Antibody side chains at a dodecin surface

Dodecin is a small bacterial flavin-binding protein. The site considered here spans the face of its beta sheet, the end of a helix and the loop that follows.

Target sequence: MHATNANKHQDVIRIVASSTKSFDDAVRNGISQILQGPHHDNLRFTNYEVVGFQGTIKHDDNKCEVMLFQVVMEAAGDHIQQPT

The binder was an antibody Fv with a heavy chain (HC) and a light chain (LC), each numbered sequentially.

Starting sequences: VH: EVQLLESGGGLVQPGGSLRLSCAASGFTVSSNYMSWVRQAPGKGLEWVSSIYYSRGRTYYADSVKGRFTISRDNSKNTLYLQMNSLRAEDTAVYYCAREEDETNIWKQEDPVWGQGTTVTVSS VL: QAVLTQPASLSASPGASASLTCTLRSDINVGNYYIYWYQQKPGSPPQYLLRYFLDFNKQQGSGVPSRFSGSKDASANAGILLISGLQSEDEADYYCMISNYSHYVFGGGTKLTVL

All structures and binding outcomes described here were computed, not measured. Each mutant was compared with the parent sequence, meaning the best design up to that point. Antibody residues are marked HC or LC; unmarked residues belong to dodecin.

The first mutant was HC T103V + LC N100H + LC H103A. HC T103 had rested on V72 and LC H103 on H39, while LC N100 grazed R14, I15, P38 and H40. Computed binding went down, and the edits were dropped. The complex could not be modelled reliably, leaving the cause unknown.

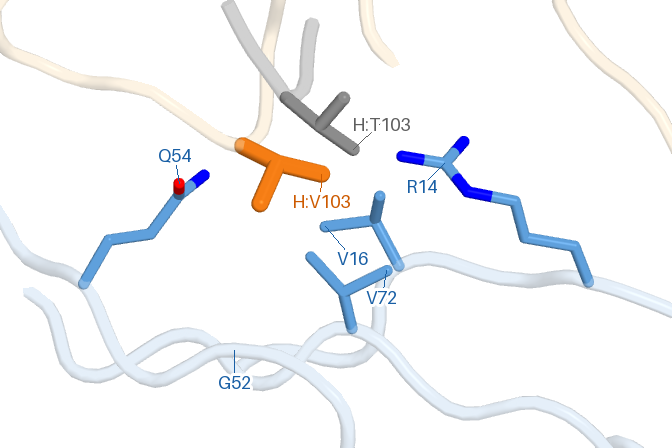
HC T103V near target R14, V16, Q54 and V72, with the old side chain gray, the new one orange and target residues blue. Here and below, any dashes link polar atoms that lie close in one sampled model; the text counts only contacts that most of the models share.

HC Y59I + LC D27Q replaced a tyrosine hydrogen-bonded to the V12 backbone and an aspartate that brushed Q36. Predicted affinity was about the same, so the parent sequence stayed. LC Q27 still brushed Q36, while HC I59 made no lasting contact, suggesting that the hydrogen bond contributed little here.

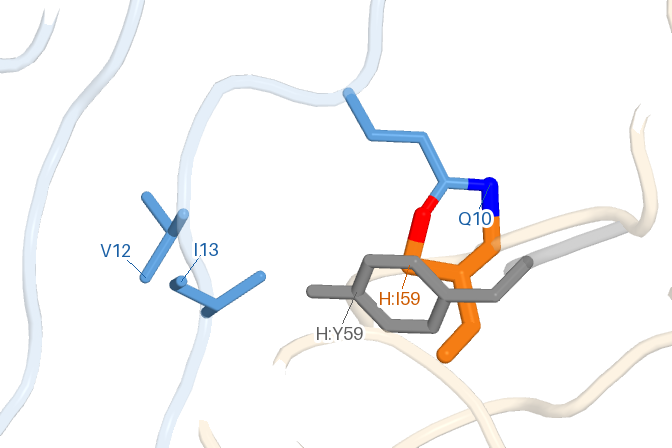
HC Y59I beside target Q10, V12 and I13.

LC H103F changed the histidine lying against H39. Computed binding held roughly level, and the edit was not kept. Phenylalanine lay against P38 and H39, and LC N100 met I15. One flat ring apparently substituted for another without benefit.

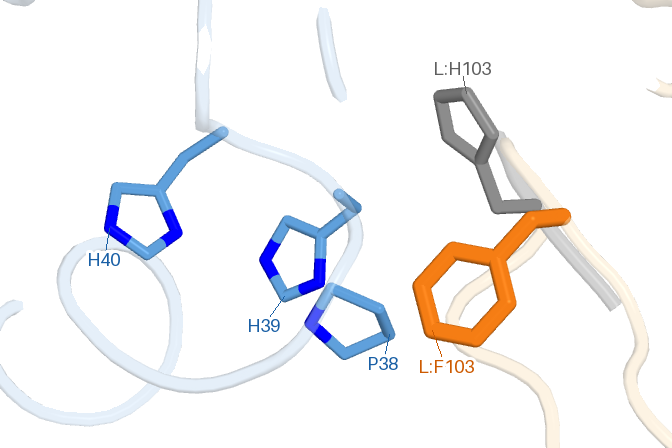
LC H103F beside target P38, H39 and H40.

HC Y52F + LC F53H + LC Y101Q altered aromatic residues that had touched, respectively, R14; S18 and L68; and R14 and V16. This mutant was a better predicted binder and became the parent sequence. HC F52 had no persistent contact, LC H53 and LC Q101 only skimmed the target, and LC S102 left I13, although LC F56 gained L68. These mostly lighter contacts do not explain the gain, and no single edit can be credited.

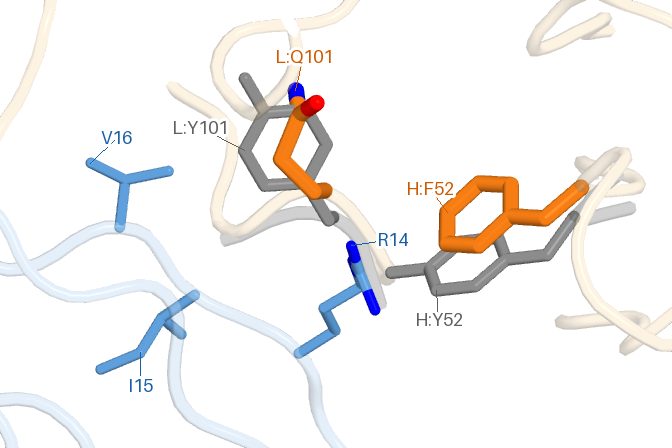
LC Y101Q + HC Y52F around target R14, I15 and V16.

HC S54H enlarged a serine that had no stable contact with dodecin. Predicted affinity rose, and the edit was carried forward. The histidine lay against R14 and hydrogen-bonded to it. Its ring probably spanned a gap that serine could not, and an uncharged histidine can accept a hydrogen bond from arginine.

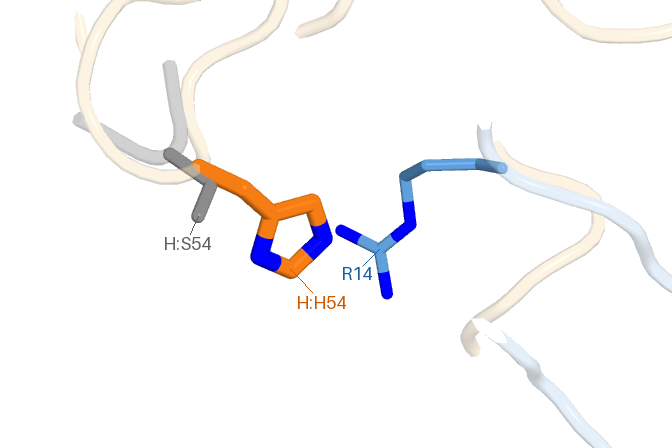
HC S54H beside target R14.

In LC Y33T + LC H103Y, the original tyrosine had lightly touched Q33 and Q36, and the histidine had sat against P38 and H39. The pair was predicted to impair binding and was set aside. LC T33 made no lasting contact, and LC Y103 retained only H39. Either loss could have mattered.

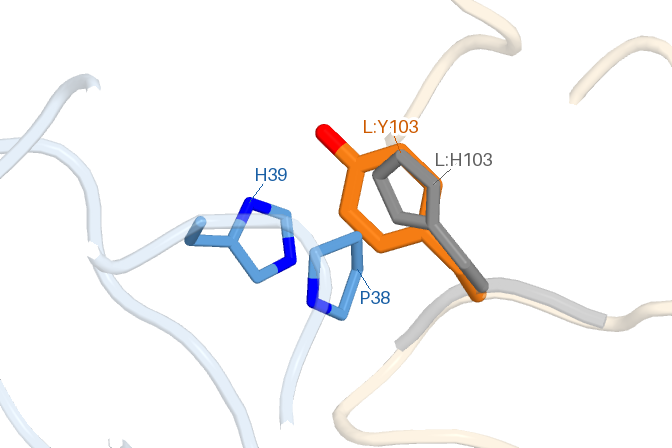
LC H103Y beside target P38 and H39.

HC T103L + HC I105T changed the third HC binding loop, where threonine had contacted V16 and V72, and isoleucine Q54. Computed binding went up, and both edits entered the parent sequence. HC L103 nestled against V51 and V72, while HC T105 hydrogen-bonded to Q54 through its backbone and side chain. Nearby, HC F52 met R14, HC H54 shifted its packing from R14 to V51, and HC R55 formed a salt bridge with E49. Leucine plausibly suited the nonpolar valines and threonine the polar glutamine, though neither edit was tested alone.

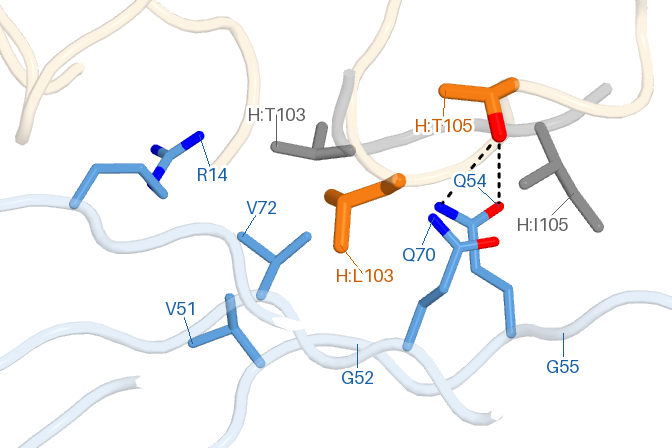
HC T103L + HC I105T among target V51, Q54 and V72.

HC T105V + LC N100V replaced that Q54-bonded threonine and an asparagine at the fringe of Q36, G37 and P38. Predicted affinity fell sharply, and the parent sequence stood. HC V105 touched Q54 without hydrogen bonding, LC V100 remained peripheral, and LC Q101 lost its bond to the Q33 backbone, among other shifts. Valine resembles threonine in shape but lacks its hydroxyl, a likely cost, although the LC edit may share the blame.

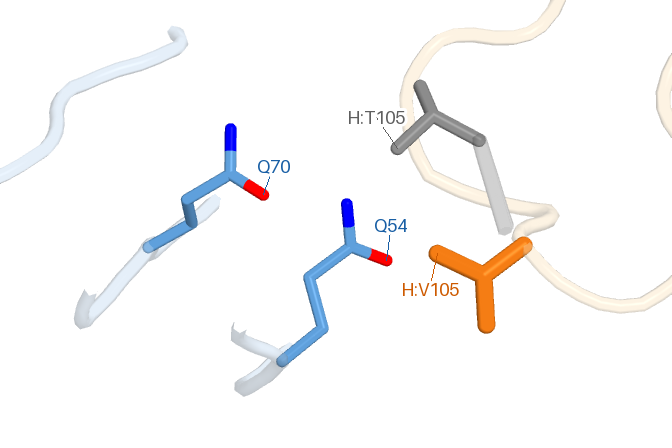
HC T105V beside target Q54 and Q70.

LC Q101P removed a glutamine that by now leaned on I13, hydrogen-bonded to the Q33 backbone and used its own backbone to bond with H39. The mutant was a far poorer predicted binder and was discarded. Proline only grazed I13, R14 and Q36, and LC N29 lost its backbone bond to Q36. With neither a side-chain amide nor a backbone NH, proline probably could not sustain this network.

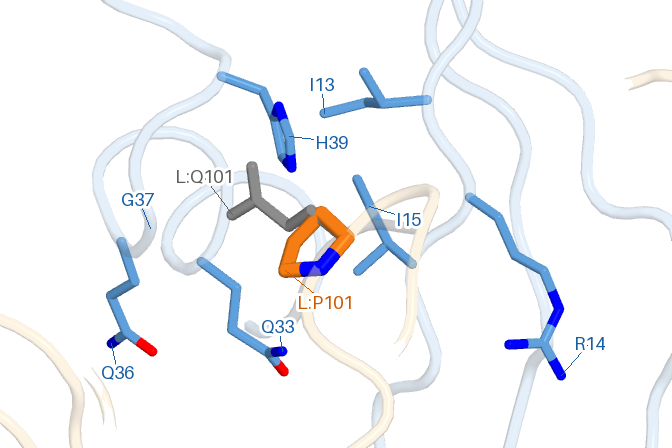
LC Q101P among target I13, Q33, Q36 and H39.

LC Y33K exchanged a tyrosine that had only glancing contact with Q33 and Q36. Computed binding went down steeply, and the edit was rejected. No dependable model of the complex emerged, and the old contacts do not explain so large an effect. The ring may have supported its own loop.

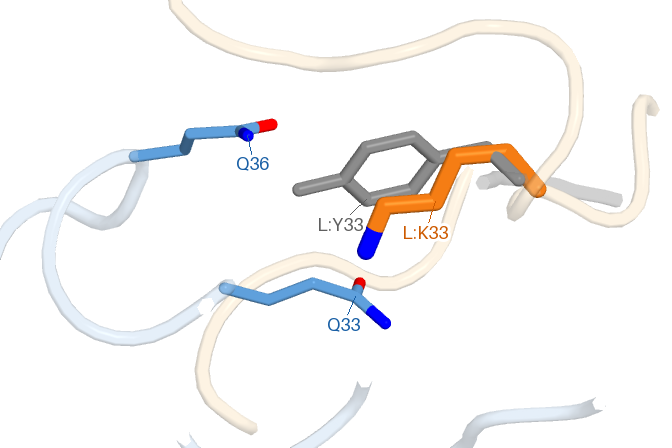
LC Y33K laid onto the parent sequence's pose, near target Q33 and Q36.

HC R55K altered an arginine salt-bridged to E49 and E74. It was predicted to impair binding, so arginine stayed. Lysine held only E49, while HC L103 lost V51 and HC T105 lost its backbone bond to Q54. Arginine's broad charged group seemingly spanned the glutamates better than lysine's compact amine.

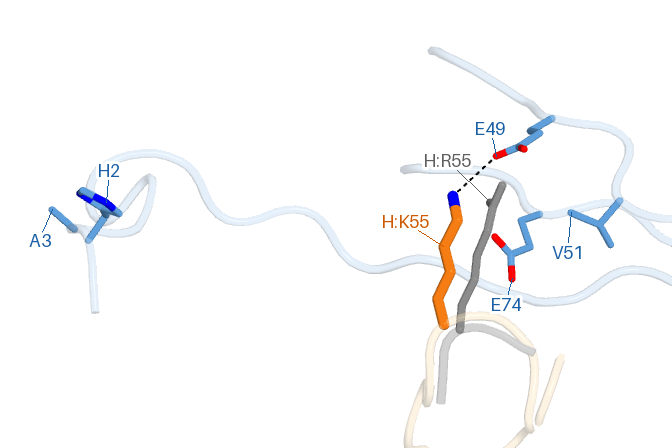
HC R55K near target E49, V51 and E74.

LC Q101P + LC H103V replaced the glutamine engaging I13, Q33 and H39, along with the histidine resting on H39. Predicted affinity fell far below that of the parent sequence, which was retained. Valine still met H39, but proline again lacked the glutamine's hydrogen bonds, and LC N29 again lost its bond to Q36. Given its effect alone, proline could account for the decline.

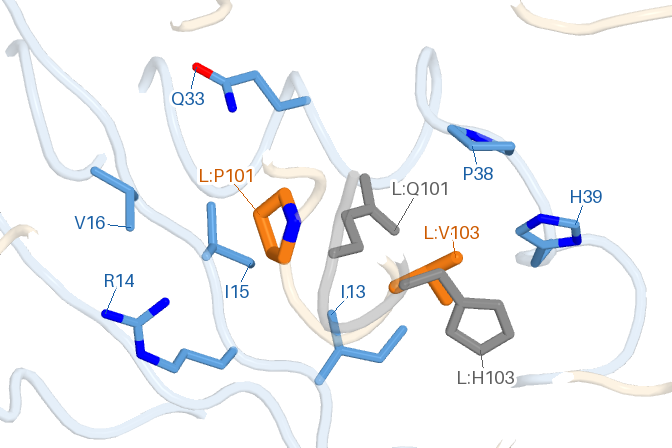
LC Q101P + LC H103V near target I13, Q33, P38 and H39.

LC F56I changed a phenylalanine seated against M67 and L68. The result was a much poorer predicted binder, and it was not kept. Its placement on dodecin was uncertain, but a branched side chain may cover this hydrophobic patch less well than a broad ring.

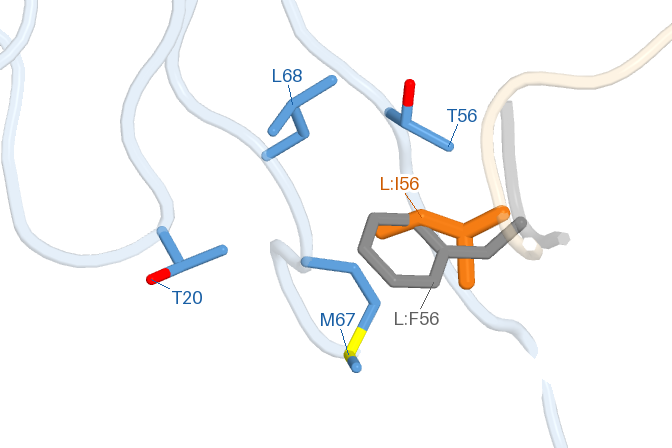
LC F56I near target T56, M67 and L68.

HC Y33D replaced a tyrosine that lay against R14 and hydrogen-bonded to it. The edit was predicted to improve binding and joined the parent sequence. Aspartate formed a salt bridge with R14; elsewhere, LC Q101 gained G37 and HC L103 lost V51. A negative charge likely suited the arginine better than a neutral hydroxyl.

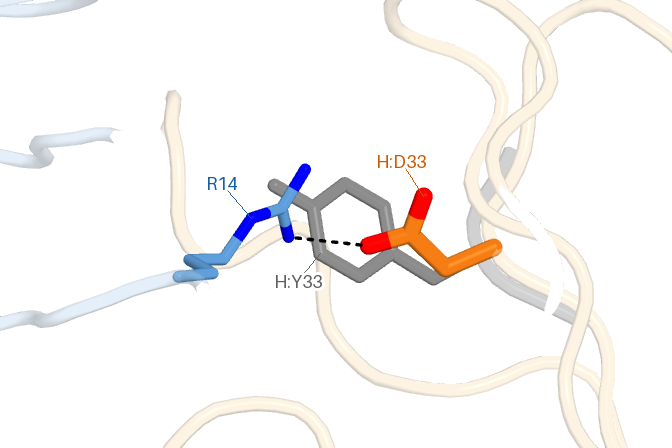
HC Y33D beside target R14.

LC S102E lengthened a serine hydrogen-bonded to the R14 backbone. Computed binding went down greatly, so serine remained. Glutamate instead touched I13 and bonded to H39, while LC Q101 lost I34 and LC H103 lost P38. The larger, charged residue probably unsettled a closely fitted loop.

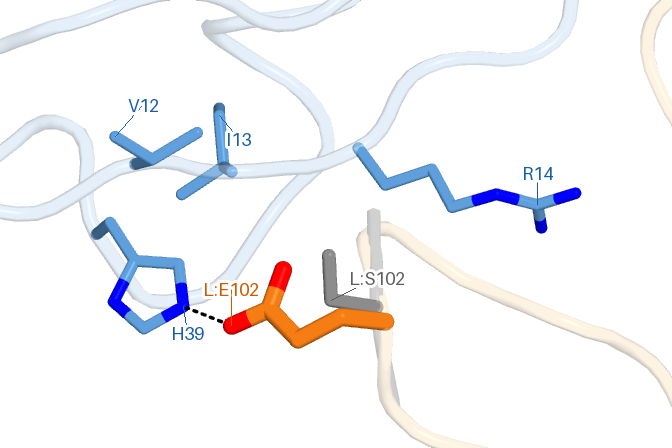
LC S102E near target I13, R14 and H39.

The best design overall, a far better predicted binder than the start, carried HC Y33D + HC Y52F + HC S54H + HC T103L + HC I105T + LC F53H + LC Y101Q.

Final sequences: VH: EVQLLESGGGLVQPGGSLRLSCAASGFTVSSNDMSWVRQAPGKGLEWVSSIFYHRGRTYYADSVKGRFTISRDNSKNTLYLQMNSLRAEDTAVYYCAREEDELNTWKQEDPVWGQGTTVTVSS VL: QAVLTQPASLSASPGASASLTCTLRSDINVGNYYIYWYQQKPGSPPQYLLRYHLDFNKQQGSGVPSRFSGSKDASANAGILLISGLQSEDEADYYCMISNQSHYVFGGGTKLTVL

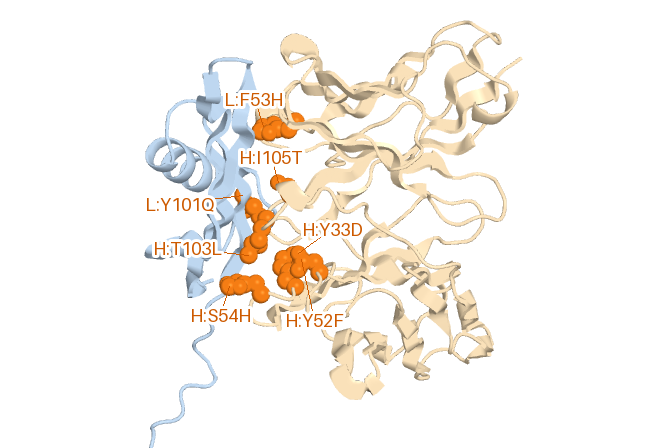
The whole final complex, with dodecin pale blue, the antibody pale orange and side chains that differ from the start as orange spheres.

On the sheet, the predictions favor matched charges: aspartate at HC 33 facing R14, and arginine at HC 55 facing E49 and E74. They also favor histidine at HC 54 near V51, phenylalanine at LC 56 over M67 and L68, and, as a pair, nonpolar leucine at HC 103 on V72 with hydrogen-bonding threonine at HC 105 by Q54. Toward the helix, they favor tyrosine at LC 33, with glutamine at LC 101 and a small serine at LC 102 bonding to the target's backbone. They argue against proline at LC 101, glutamate at LC 102, isoleucine at LC 56, and lysine at either LC 33 or HC 55.